A tyrosine on a helix of our target offers a binder both an aromatic ring to lean on and a hydroxyl to hydrogen-bond with. The target is a reverse transcriptase domain-containing protein from Brachyspira, possibly just one domain of it, and our starting design is a helical minibinder of 84 residues.

The target sequence is: MPDPLEDEGIEREVEKILLLGNDDENSLNMLDNLRRAILDLNLDLSIKYTDSKGTMSYYGVMTLPALIVNDELISYGEVLDREKIVNILKEKL

The starting binder is: MNEIEIFIKQLKEFKEEILKNAKSKKELKKDFKEFLDFSLIFLENIPQIIKSSKNKKENEKLYKEFRKEHKEYIEELLKAIKAQ

Structure prediction before any mutation:
């Protein structure tokens, strides 16, 4: 069955990790830190990366970058360093 | 009354009005988009309210409540659209 949220352009966290981000330096730095943290933990997970307004609205955040893990908003409006992300992923996954 | 509490109340009232007046799937879809546009106004203002507030802990708690309520209302409205 199609997800009604997809019909409205809203993307849920499906791969356990969703990063809301755009082309700005902070978003790209966060994406890089997140990719490196996933590699540090040897995780076989992909990152969903989007700046969809519907998705941002659904999670209630307009300040990027924003990290969602297991459908939970973890952080917004800051760039987390690699080591902090590793600790978050160990706790939430 | 705290500004974020007002947003939560207004969001609930708009969702309830939409569900009360629902007549068709087409009309609900239109109302849903208006709900999202309405909520974006609040979402754009909340970070500034928190940043400039002396009550940051309370406002962060209320923002978390807002996000929870907003997400639930989106799901409720989409469910109503599907049911029509």
């Amino acid at each position: 069955m199609p997800d009604p949220l997809e019909d409205e352009g809203i993307e849920r966290e499906v791969e356990k990790i969703l990063l809301l981000g755009n082309d700005d330096e902070n978003s790209l730095n966060m994406l890089d830190n997140l990719r490196r943290a996933i590699l540090d933990l040897n995780l076989d997970l992909s990152i969903k990366y989007t700046d969809s307004k519907g998705t941002m609205s659904y999670y209630g955040v307009m300040t990027l970058p924003a990290l969602i893990v297991n459908d939970e908003l973890i952080s917004y409006g800051e760039v987390l360093d690699r080591e902090k992300i590793v600790n978050i992923l160990k706790e939430k996954l | 009354m705290n500004e974020i509490e007002i947003f939560i109340k207004q969001l609930k009232e708009f969702k309830e009005e939409i569900l009360k007046n629902a007549k068709s799937k087409k009309e609900l879809k239109k109302d849903f988009k208006e709900f999202l546009d309405f909520s974006l106004i609040f979402l754009e203002n909340i970070p500034q309210i928190i940043k400039s507030s002396k009550n940051k802990k309370e406002n962060e708690k209320l923002y978390k409540e807002f996000r929870k309520e907003h997400k639930e209302y989106i799901e409720e409205l989409l469910k109503a659209i599907k049911a029509q």

All the structures here are predicted, and each effect comes from a computed assessment of the interface, not from a measurement.

That tyrosine is the target's Tyr58, and the binder's third helix meets it with Lys71, Ile74 and Glu75. Further along the same helix, Tyr63 and His70 hydrogen-bond to the backbone of target Gly60 and Ser57. The binder's second helix contributes Leu40 and Leu43, beside the target stretch from Ser57 to Met62. Every edit is made in the binder, and each variant is compared with the working design, the best one so far.

We begin with Leu40→Trp, and the modelled interaction gets stronger. The leucine touches only target Met62, whereas the tryptophan also reaches Lys53, Met56 and Ser57. Its broad ring probably helps by covering more nonpolar surface, which methionines and the stem of a lysine both supply. This becomes the working design.

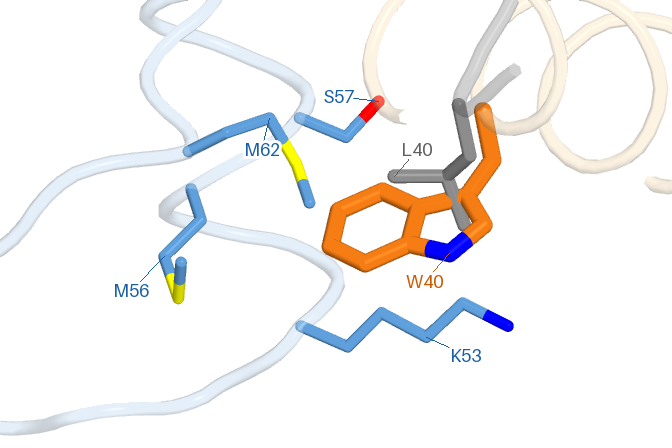
Leu40→Trp, with the old side chain in gray, the new one in orange, and target Lys53, Met56, Ser57 and Met62 in blue. Dashes in these pictures mark polar contacts in a single prediction; the text goes by what most predictions agree on, which may be fewer bonds.

With Lys25→Asn/Lys33→Arg/Leu78→Ile, computed binding goes down sharply. Positions 25 and 33, on the second helix, have no lasting target contact before or after. Position 78, on the third, loses its faint touch on target Leu5 and Arg12, and the binder shifts. So small a contact change hardly explains the drop, and we keep the tryptophan design.

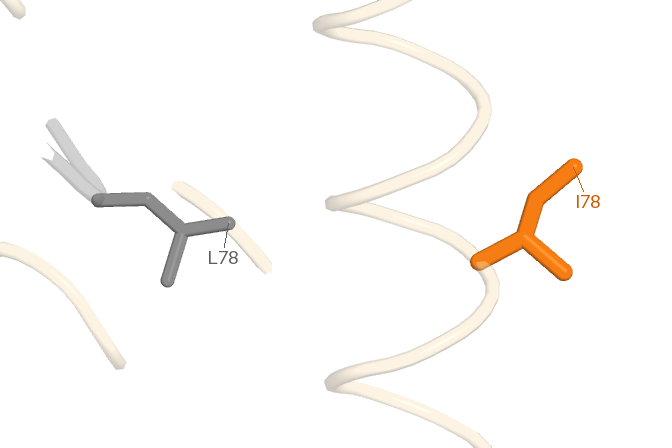
Leu78→Ile, with the old binder laid onto the new pose and no target residue near enough to draw.

Lys29→Phe/Trp40→Gly/Leu78→Ile leaves predicted binding about unchanged. Glycine gives up all of the tryptophan's contacts, but the previously unengaged position 29 now rests on target Pro2, Pro4 and Asp7, and Ile78 on Pro4 and Leu5. Binder Lys26 and Lys33 also reach the target's N-terminal stretch. These gains may offset the missing ring. The working design stays as it is.

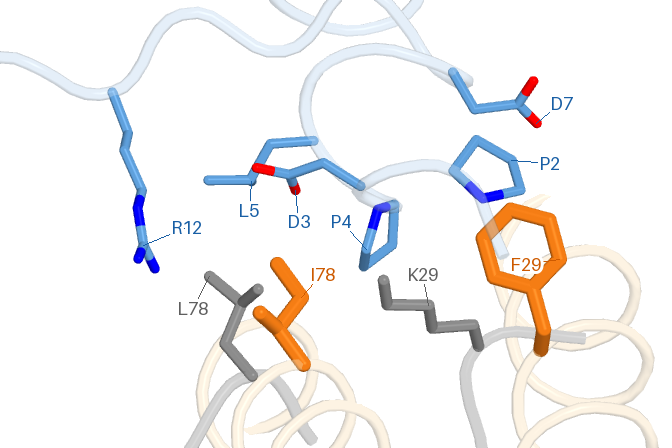
Lys29→Phe/Leu78→Ile beside target Pro2, Pro4, Leu5 and Asp7.

The next variant is Lys25→Ile/His70→Leu/Lys71→Arg, and computed binding holds roughly level. Leu70 trades the histidine's backbone hydrogen bond for packing against target Ser57. Arg71 keeps the salt bridge to target Asp71 and the contact with Tyr58, and adds Tyr59, while position 25 stays clear. In this combination, at least, the histidine's bond seems dispensable and arginine can stand in for lysine. We carry none of it forward.

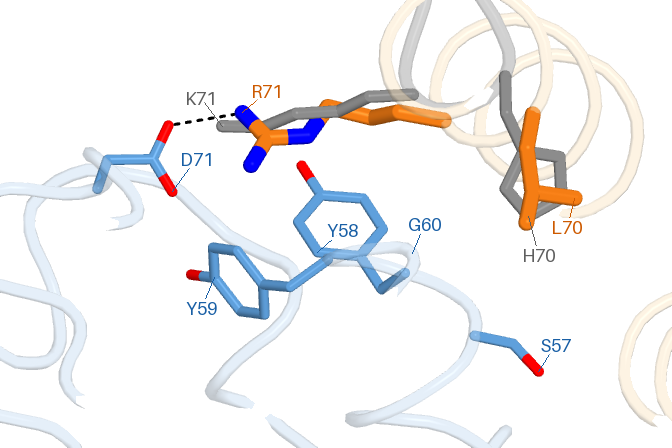
His70→Leu/Lys71→Arg with target Ser57, Tyr58, Tyr59 and Asp71.

Now take Lys71→Glu alone: the modelled interaction gets much weaker. The lysine lies against target Tyr58 and holds Asp71 through both a salt bridge and a backbone hydrogen bond. With glutamate, the binder cannot be placed reliably. The likely reason is that two negative charges now face each other, where lysine or arginine supplies a positive partner. Lysine stays.

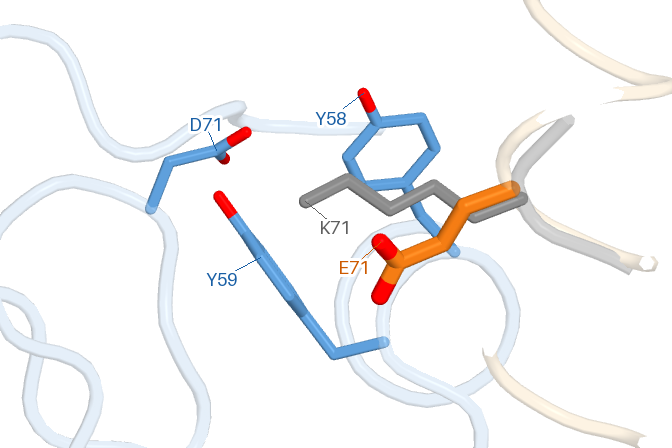
Lys71→Glu laid onto the earlier pose, near target Tyr58, Tyr59 and Asp71.

Leu36→Val, on the second helix, reduces predicted binding. Leucine reaches target Glu8, while the shorter valine only grazes Ser57, and the salt bridge from binder Glu75 to target Arg12 disappears too. Reach may matter here, as may valine's poorer fit in a helix. We keep the leucine.

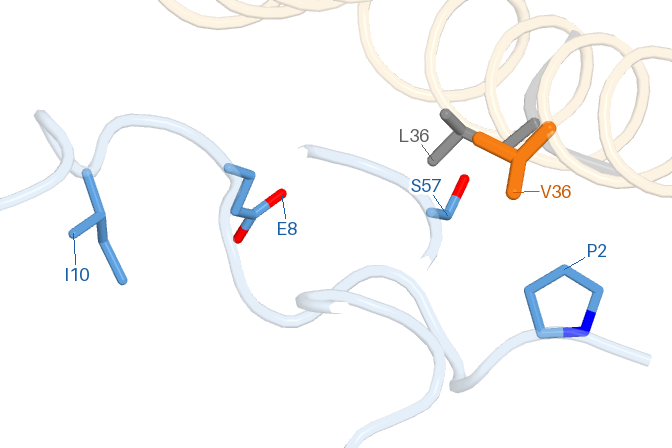
Leu36→Val among target Pro2, Glu8, Ile10 and Ser57.

For Glu44→Asp/Ile74→Ser/Ile81→Met, computed binding goes down steeply. Asp44 settles on target Met62, which the glutamate only brushes, Ser74 still touches Tyr58, and position 81 remains out of contact. But the binder shifts, gaining contacts at target Ser57 while losing its hydrogen bond from Glu60 to target Tyr76 and its salt bridge to Arg12. Serine offers an aromatic ring less nonpolar surface than isoleucine does, a plausible cause that this variant cannot isolate. We set it aside.

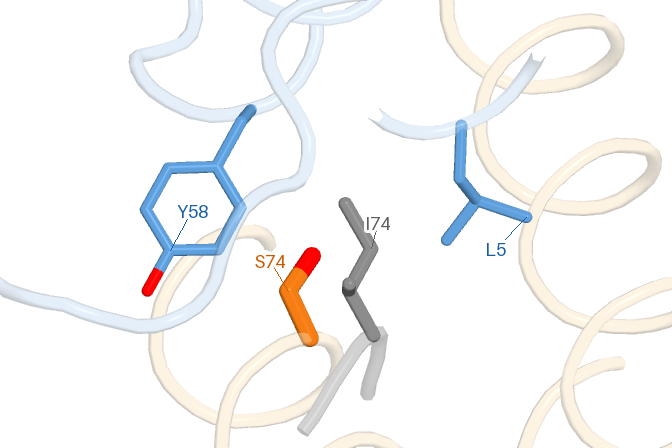
Ile74→Ser with target Leu5 and Tyr58.

Phe32→Leu/Trp40→Leu/Pro47→Glu also makes the modelled interaction far weaker. Position 32 lets go of target Leu5, and position 40 retains Ser57 and Met62 but loses Lys53 and Met56. Glu47, replacing a proline that hardly reaches the target, hydrogen-bonds to Thr63 and the Met62 backbone, while the bond to target Tyr76 is lost. The new polar contacts apparently fail to make up for the losses, so the working design stands.

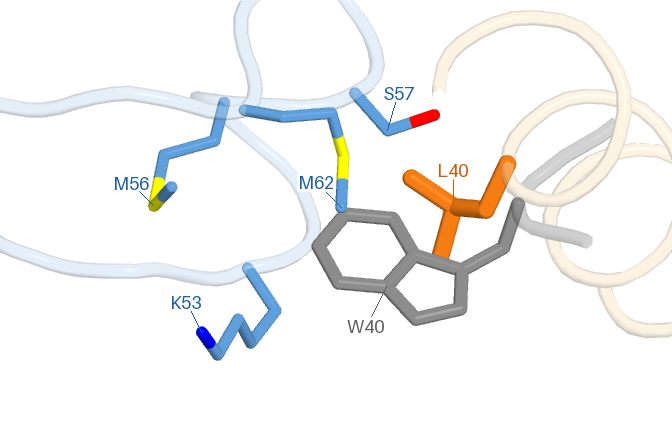
Trp40→Leu facing target Lys53, Met56, Ser57 and Met62.

With Gln10→Glu/Glu75→Asp/Leu78→Glu, predicted binding is improved. Position 10, on the first helix, stays away from the target. Asp75 keeps its packing and hydrogen bond with target Tyr58 but gives up the salt bridge to Arg12. Glu78 takes over that bridge and lies against target Ile10, where leucine had only glancing contacts nearby. This handover may be the benefit, though no edit is tested alone. All three join Trp40 in the working design.

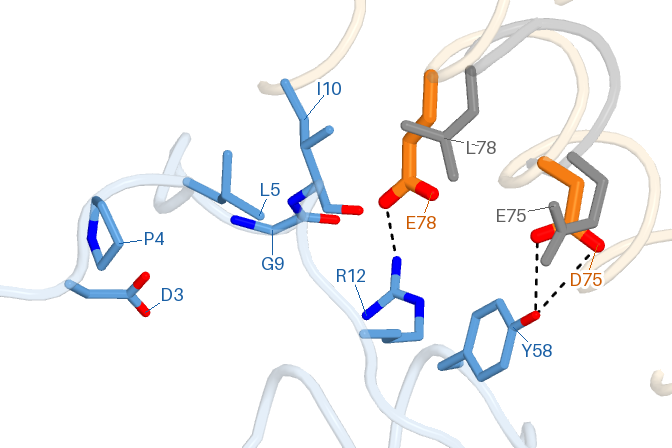
Glu75→Asp/Leu78→Glu with target Ile10, Arg12 and Tyr58.

His70→Asn sends computed binding down a long way. The histidine both packs against target Ser57 and bonds to its backbone, and the asparagine variant has no dependable pose. Since leucine is tolerated here in an earlier combination, bulk and packing may count for more than the ability to hydrogen-bond. We retain histidine.

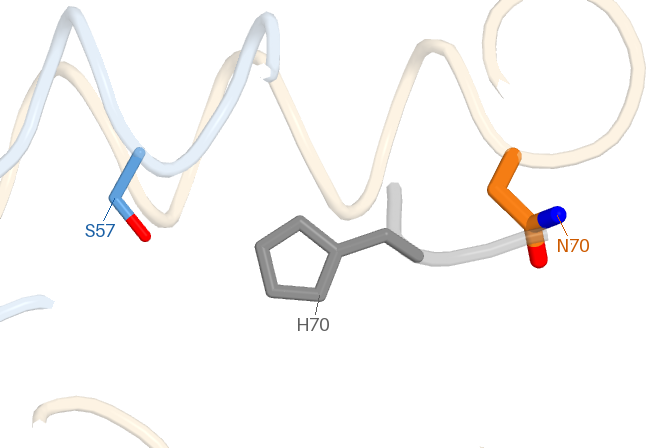
His70→Asn laid onto the earlier pose, beside target Ser57.

After Lys9→Glu, predicted binding is essentially unchanged. Neither side chain engages the target from this first-helix position, which probably explains why a charge reversal matters so little. Binder Phe32 picks up a contact with target Pro4 to no clear benefit, and we leave the edit behind.

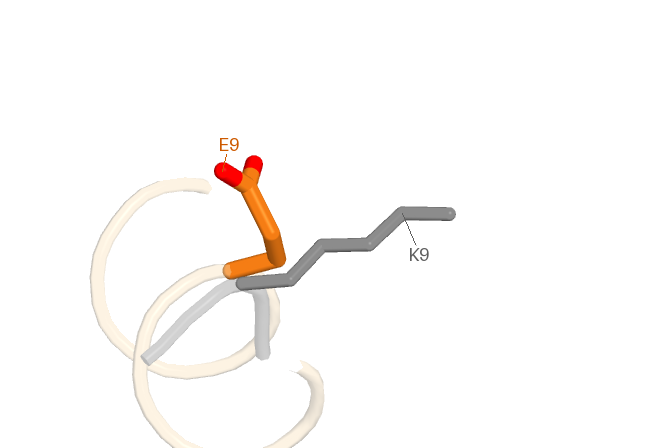
Lys9→Glu, with no target residue within drawing range.

Asp37→Glu/Leu43→Ile/His70→Asn greatly reduces predicted binding. In the working design, Asp37 has no regular partner, Leu43 covers target Gly60 and Met62, and His70 holds Ser57. The variant yields no trustworthy placement. Asparagine at 70 does that on its own, so we learn little about the other two edits and adopt none.

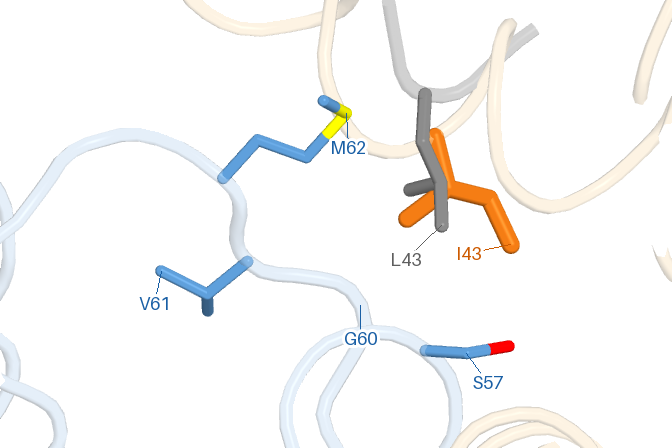
Leu43→Ile laid onto the earlier pose, near target Ser57, Gly60, Val61 and Met62.

The modelled interaction gets weaker with Phe14→Leu/Pro47→Tyr/Ser52→Thr. Tyr47 spreads over target Met62 and Thr63, well beyond the proline's light touch, while positions 14 and 52 remain off the interface. The contacts do not account for the decline, which might arise within the binder's own fold. The working design is kept.

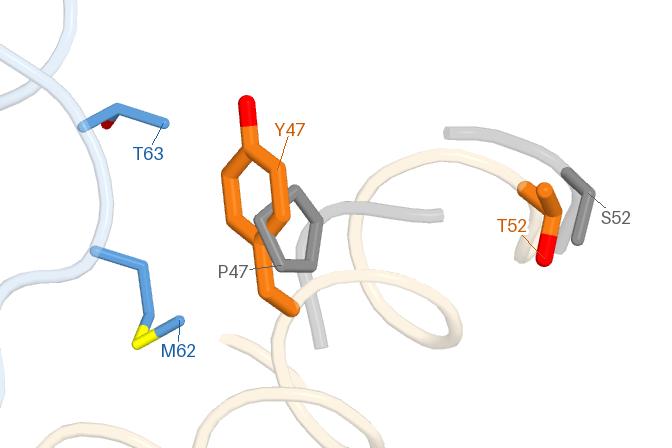
Pro47→Tyr/Ser52→Thr, with target Met62 and Thr63.

Next comes Glu44→Arg/Lys71→Glu/Ile74→Ala, and computed binding goes down heavily. The binder adopts a different pose, in which position 44 leaves target Met62 and positions 71 and 74 leave Tyr58. Glu71 instead pairs with target Arg82 and lies against Arg36, with Ala74 skimming Asp32 and Arg36. This fits the idea that an acid at 71 is unwelcome at the original site, and we discard the variant.

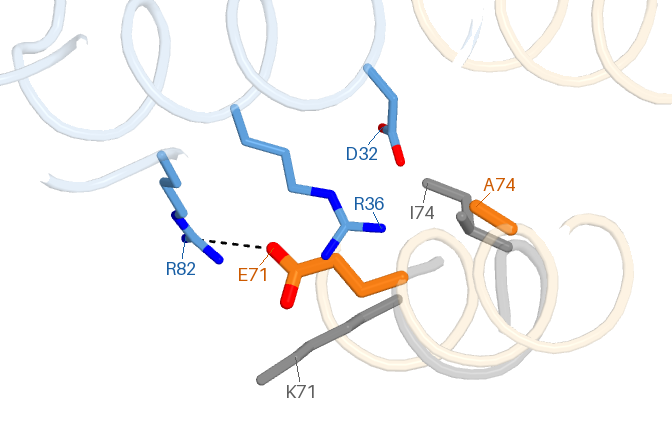
Lys71→Glu/Ile74→Ala near target Asp32, Arg36 and Arg82, with the old binder laid onto the new pose.

Predicted binding is strongly reduced by Phe32→Tyr/Leu43→Ile/Tyr63→Phe. Tyr32 gains only a marginal contact with target Arg12, and Ile43 keeps Gly60 but exchanges Met62 for Val61. Without its hydroxyl, binder residue 63 loses the hydrogen bond to the target's Gly60 backbone, along with its packing on Gly60 and Tyr76. Binder Arg67 takes up that bond and the Tyr76 contact, seemingly without making good the loss. Either 43 or 63 could be responsible, and we keep all three original residues.

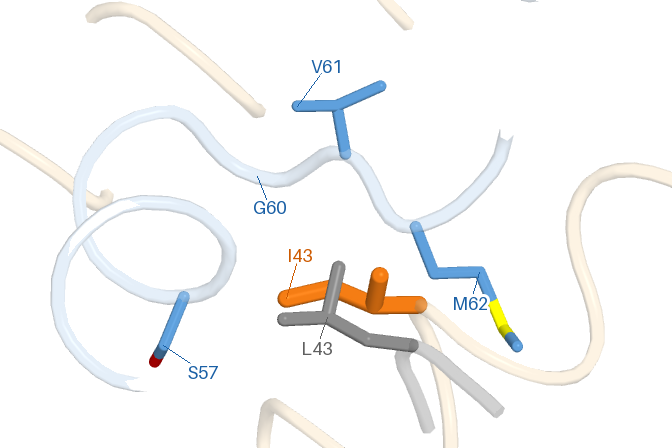
Leu43→Ile against target Ser57, Gly60, Val61 and Met62.

On making Glu44→Tyr/Arg67→Lys/Glu78→Gln, we find the modelled interaction much weaker. Glu44 had rested on target Met62, Arg67 on Gly60 and Leu73, and Glu78 on Ile10 and Arg12. Neutral glutamine cannot form the salt bridge to Arg12, but with three interface positions altered and no credible pose, we cannot single out a cause. The working design is untouched.

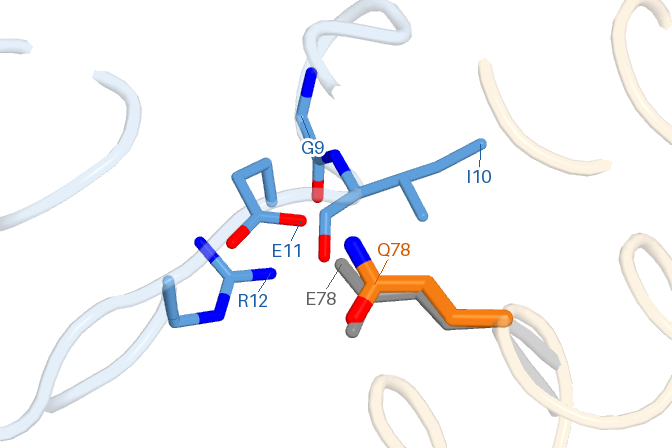
Glu78→Gln laid onto the earlier pose, with target Gly9, Ile10, Glu11 and Arg12.

Lys33→His/Glu78→Tyr/Ile81→Tyr likewise brings computed binding far down. Lys33 has no persistent contact to lose, but Glu78 and Ile81 both meet target Ile10, and the glutamate pairs with Arg12. Two tyrosines remove that charge and may crowd the loop, although the placement is too uncertain to show it. We pass over these edits.

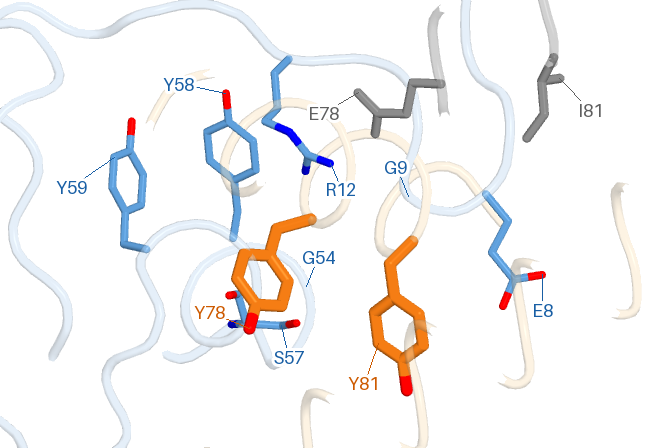
Glu78→Tyr/Ile81→Tyr laid onto the earlier pose, near target Gly9, Arg12 and Tyr58.

Asp37→Glu by itself leaves predicted binding greatly reduced. The longer side chain reaches target Pro2 from the second helix, where aspartate has no settled contact, and binder Leu43 adds a contact with target Ser57. Nothing in these changes explains such a large effect from one extra methylene. Aspartate stays.

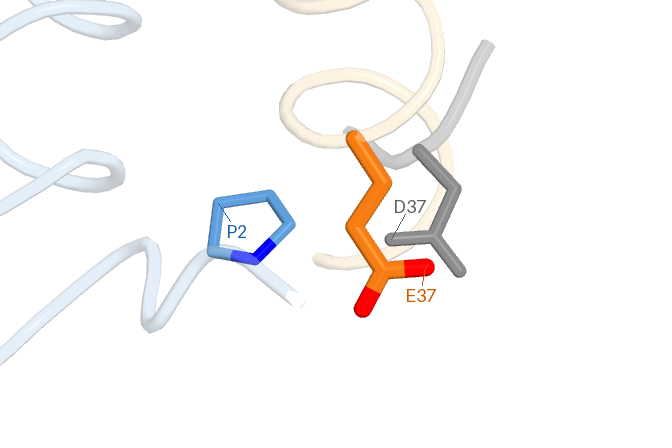
Asp37→Glu beside target Pro2.

With Leu43→Tyr, the modelled interaction becomes far weaker. Leucine nestles against target Gly60 and Met62, and the tyrosine variant finds no convincing pose. Glycine lets a neighbour come close to the backbone, so there may be too little room for a large, rigid ring. We keep the leucine.

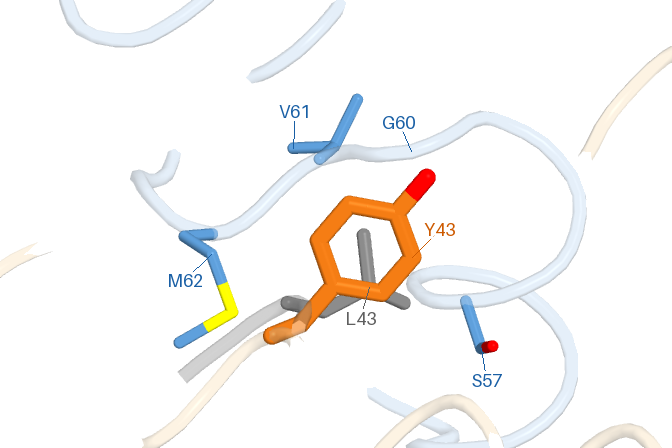
Leu43→Tyr laid onto the earlier pose, near target Ser57, Gly60, Val61 and Met62.

The best design overall therefore carries Gln10→Glu/Leu40→Trp/Glu75→Asp/Leu78→Glu. Its predicted binding is greatly improved over the start, and its interface is modelled with confidence.

Its sequence is: MNEIEIFIKELKEFKEEILKNAKSKKELKKDFKEFLDFSWIFLENIPQIIKSSKNKKENEKLYKEFRKEHKEYIDELEKAIKAQ

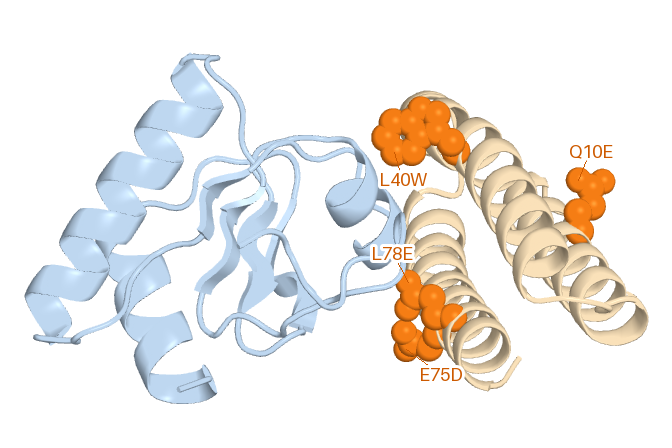
The final complex, with the target in pale blue, the binder in pale orange, and side chains that differ from the start as orange spheres.

So what does this target want? On the binder's second helix, the predictions favor a broad aromatic at 40 to cover target Lys53, Met56, Ser57 and Met62, a leucine at 43 against Gly60 and Met62, and leucine over valine at 36.

On the third helix, they favor a positive side chain at 71 for target Asp71, and a residue at 70 substantial enough to pack on Ser57. With less certainty, because the edits come in groups, they favor Ile74 and Asp75 around target Tyr58, and a glutamate at 78 to reach Ile10 and Arg12. The same caution applies to keeping binder Tyr63 and Arg67 over target Gly60. Binder Glu60, bonded to target Tyr76, and Ile81 and Lys82, resting on target Ile10, complete the edges of the modelled interface.

The predictions argue against an acid at 71, asparagine at 70, tyrosine at 43 and, for reasons that remain unclear, glutamate at 37. They also give us no reason to chase contacts for their own sake, since both variants that add contacts at 47 have lower computed binding.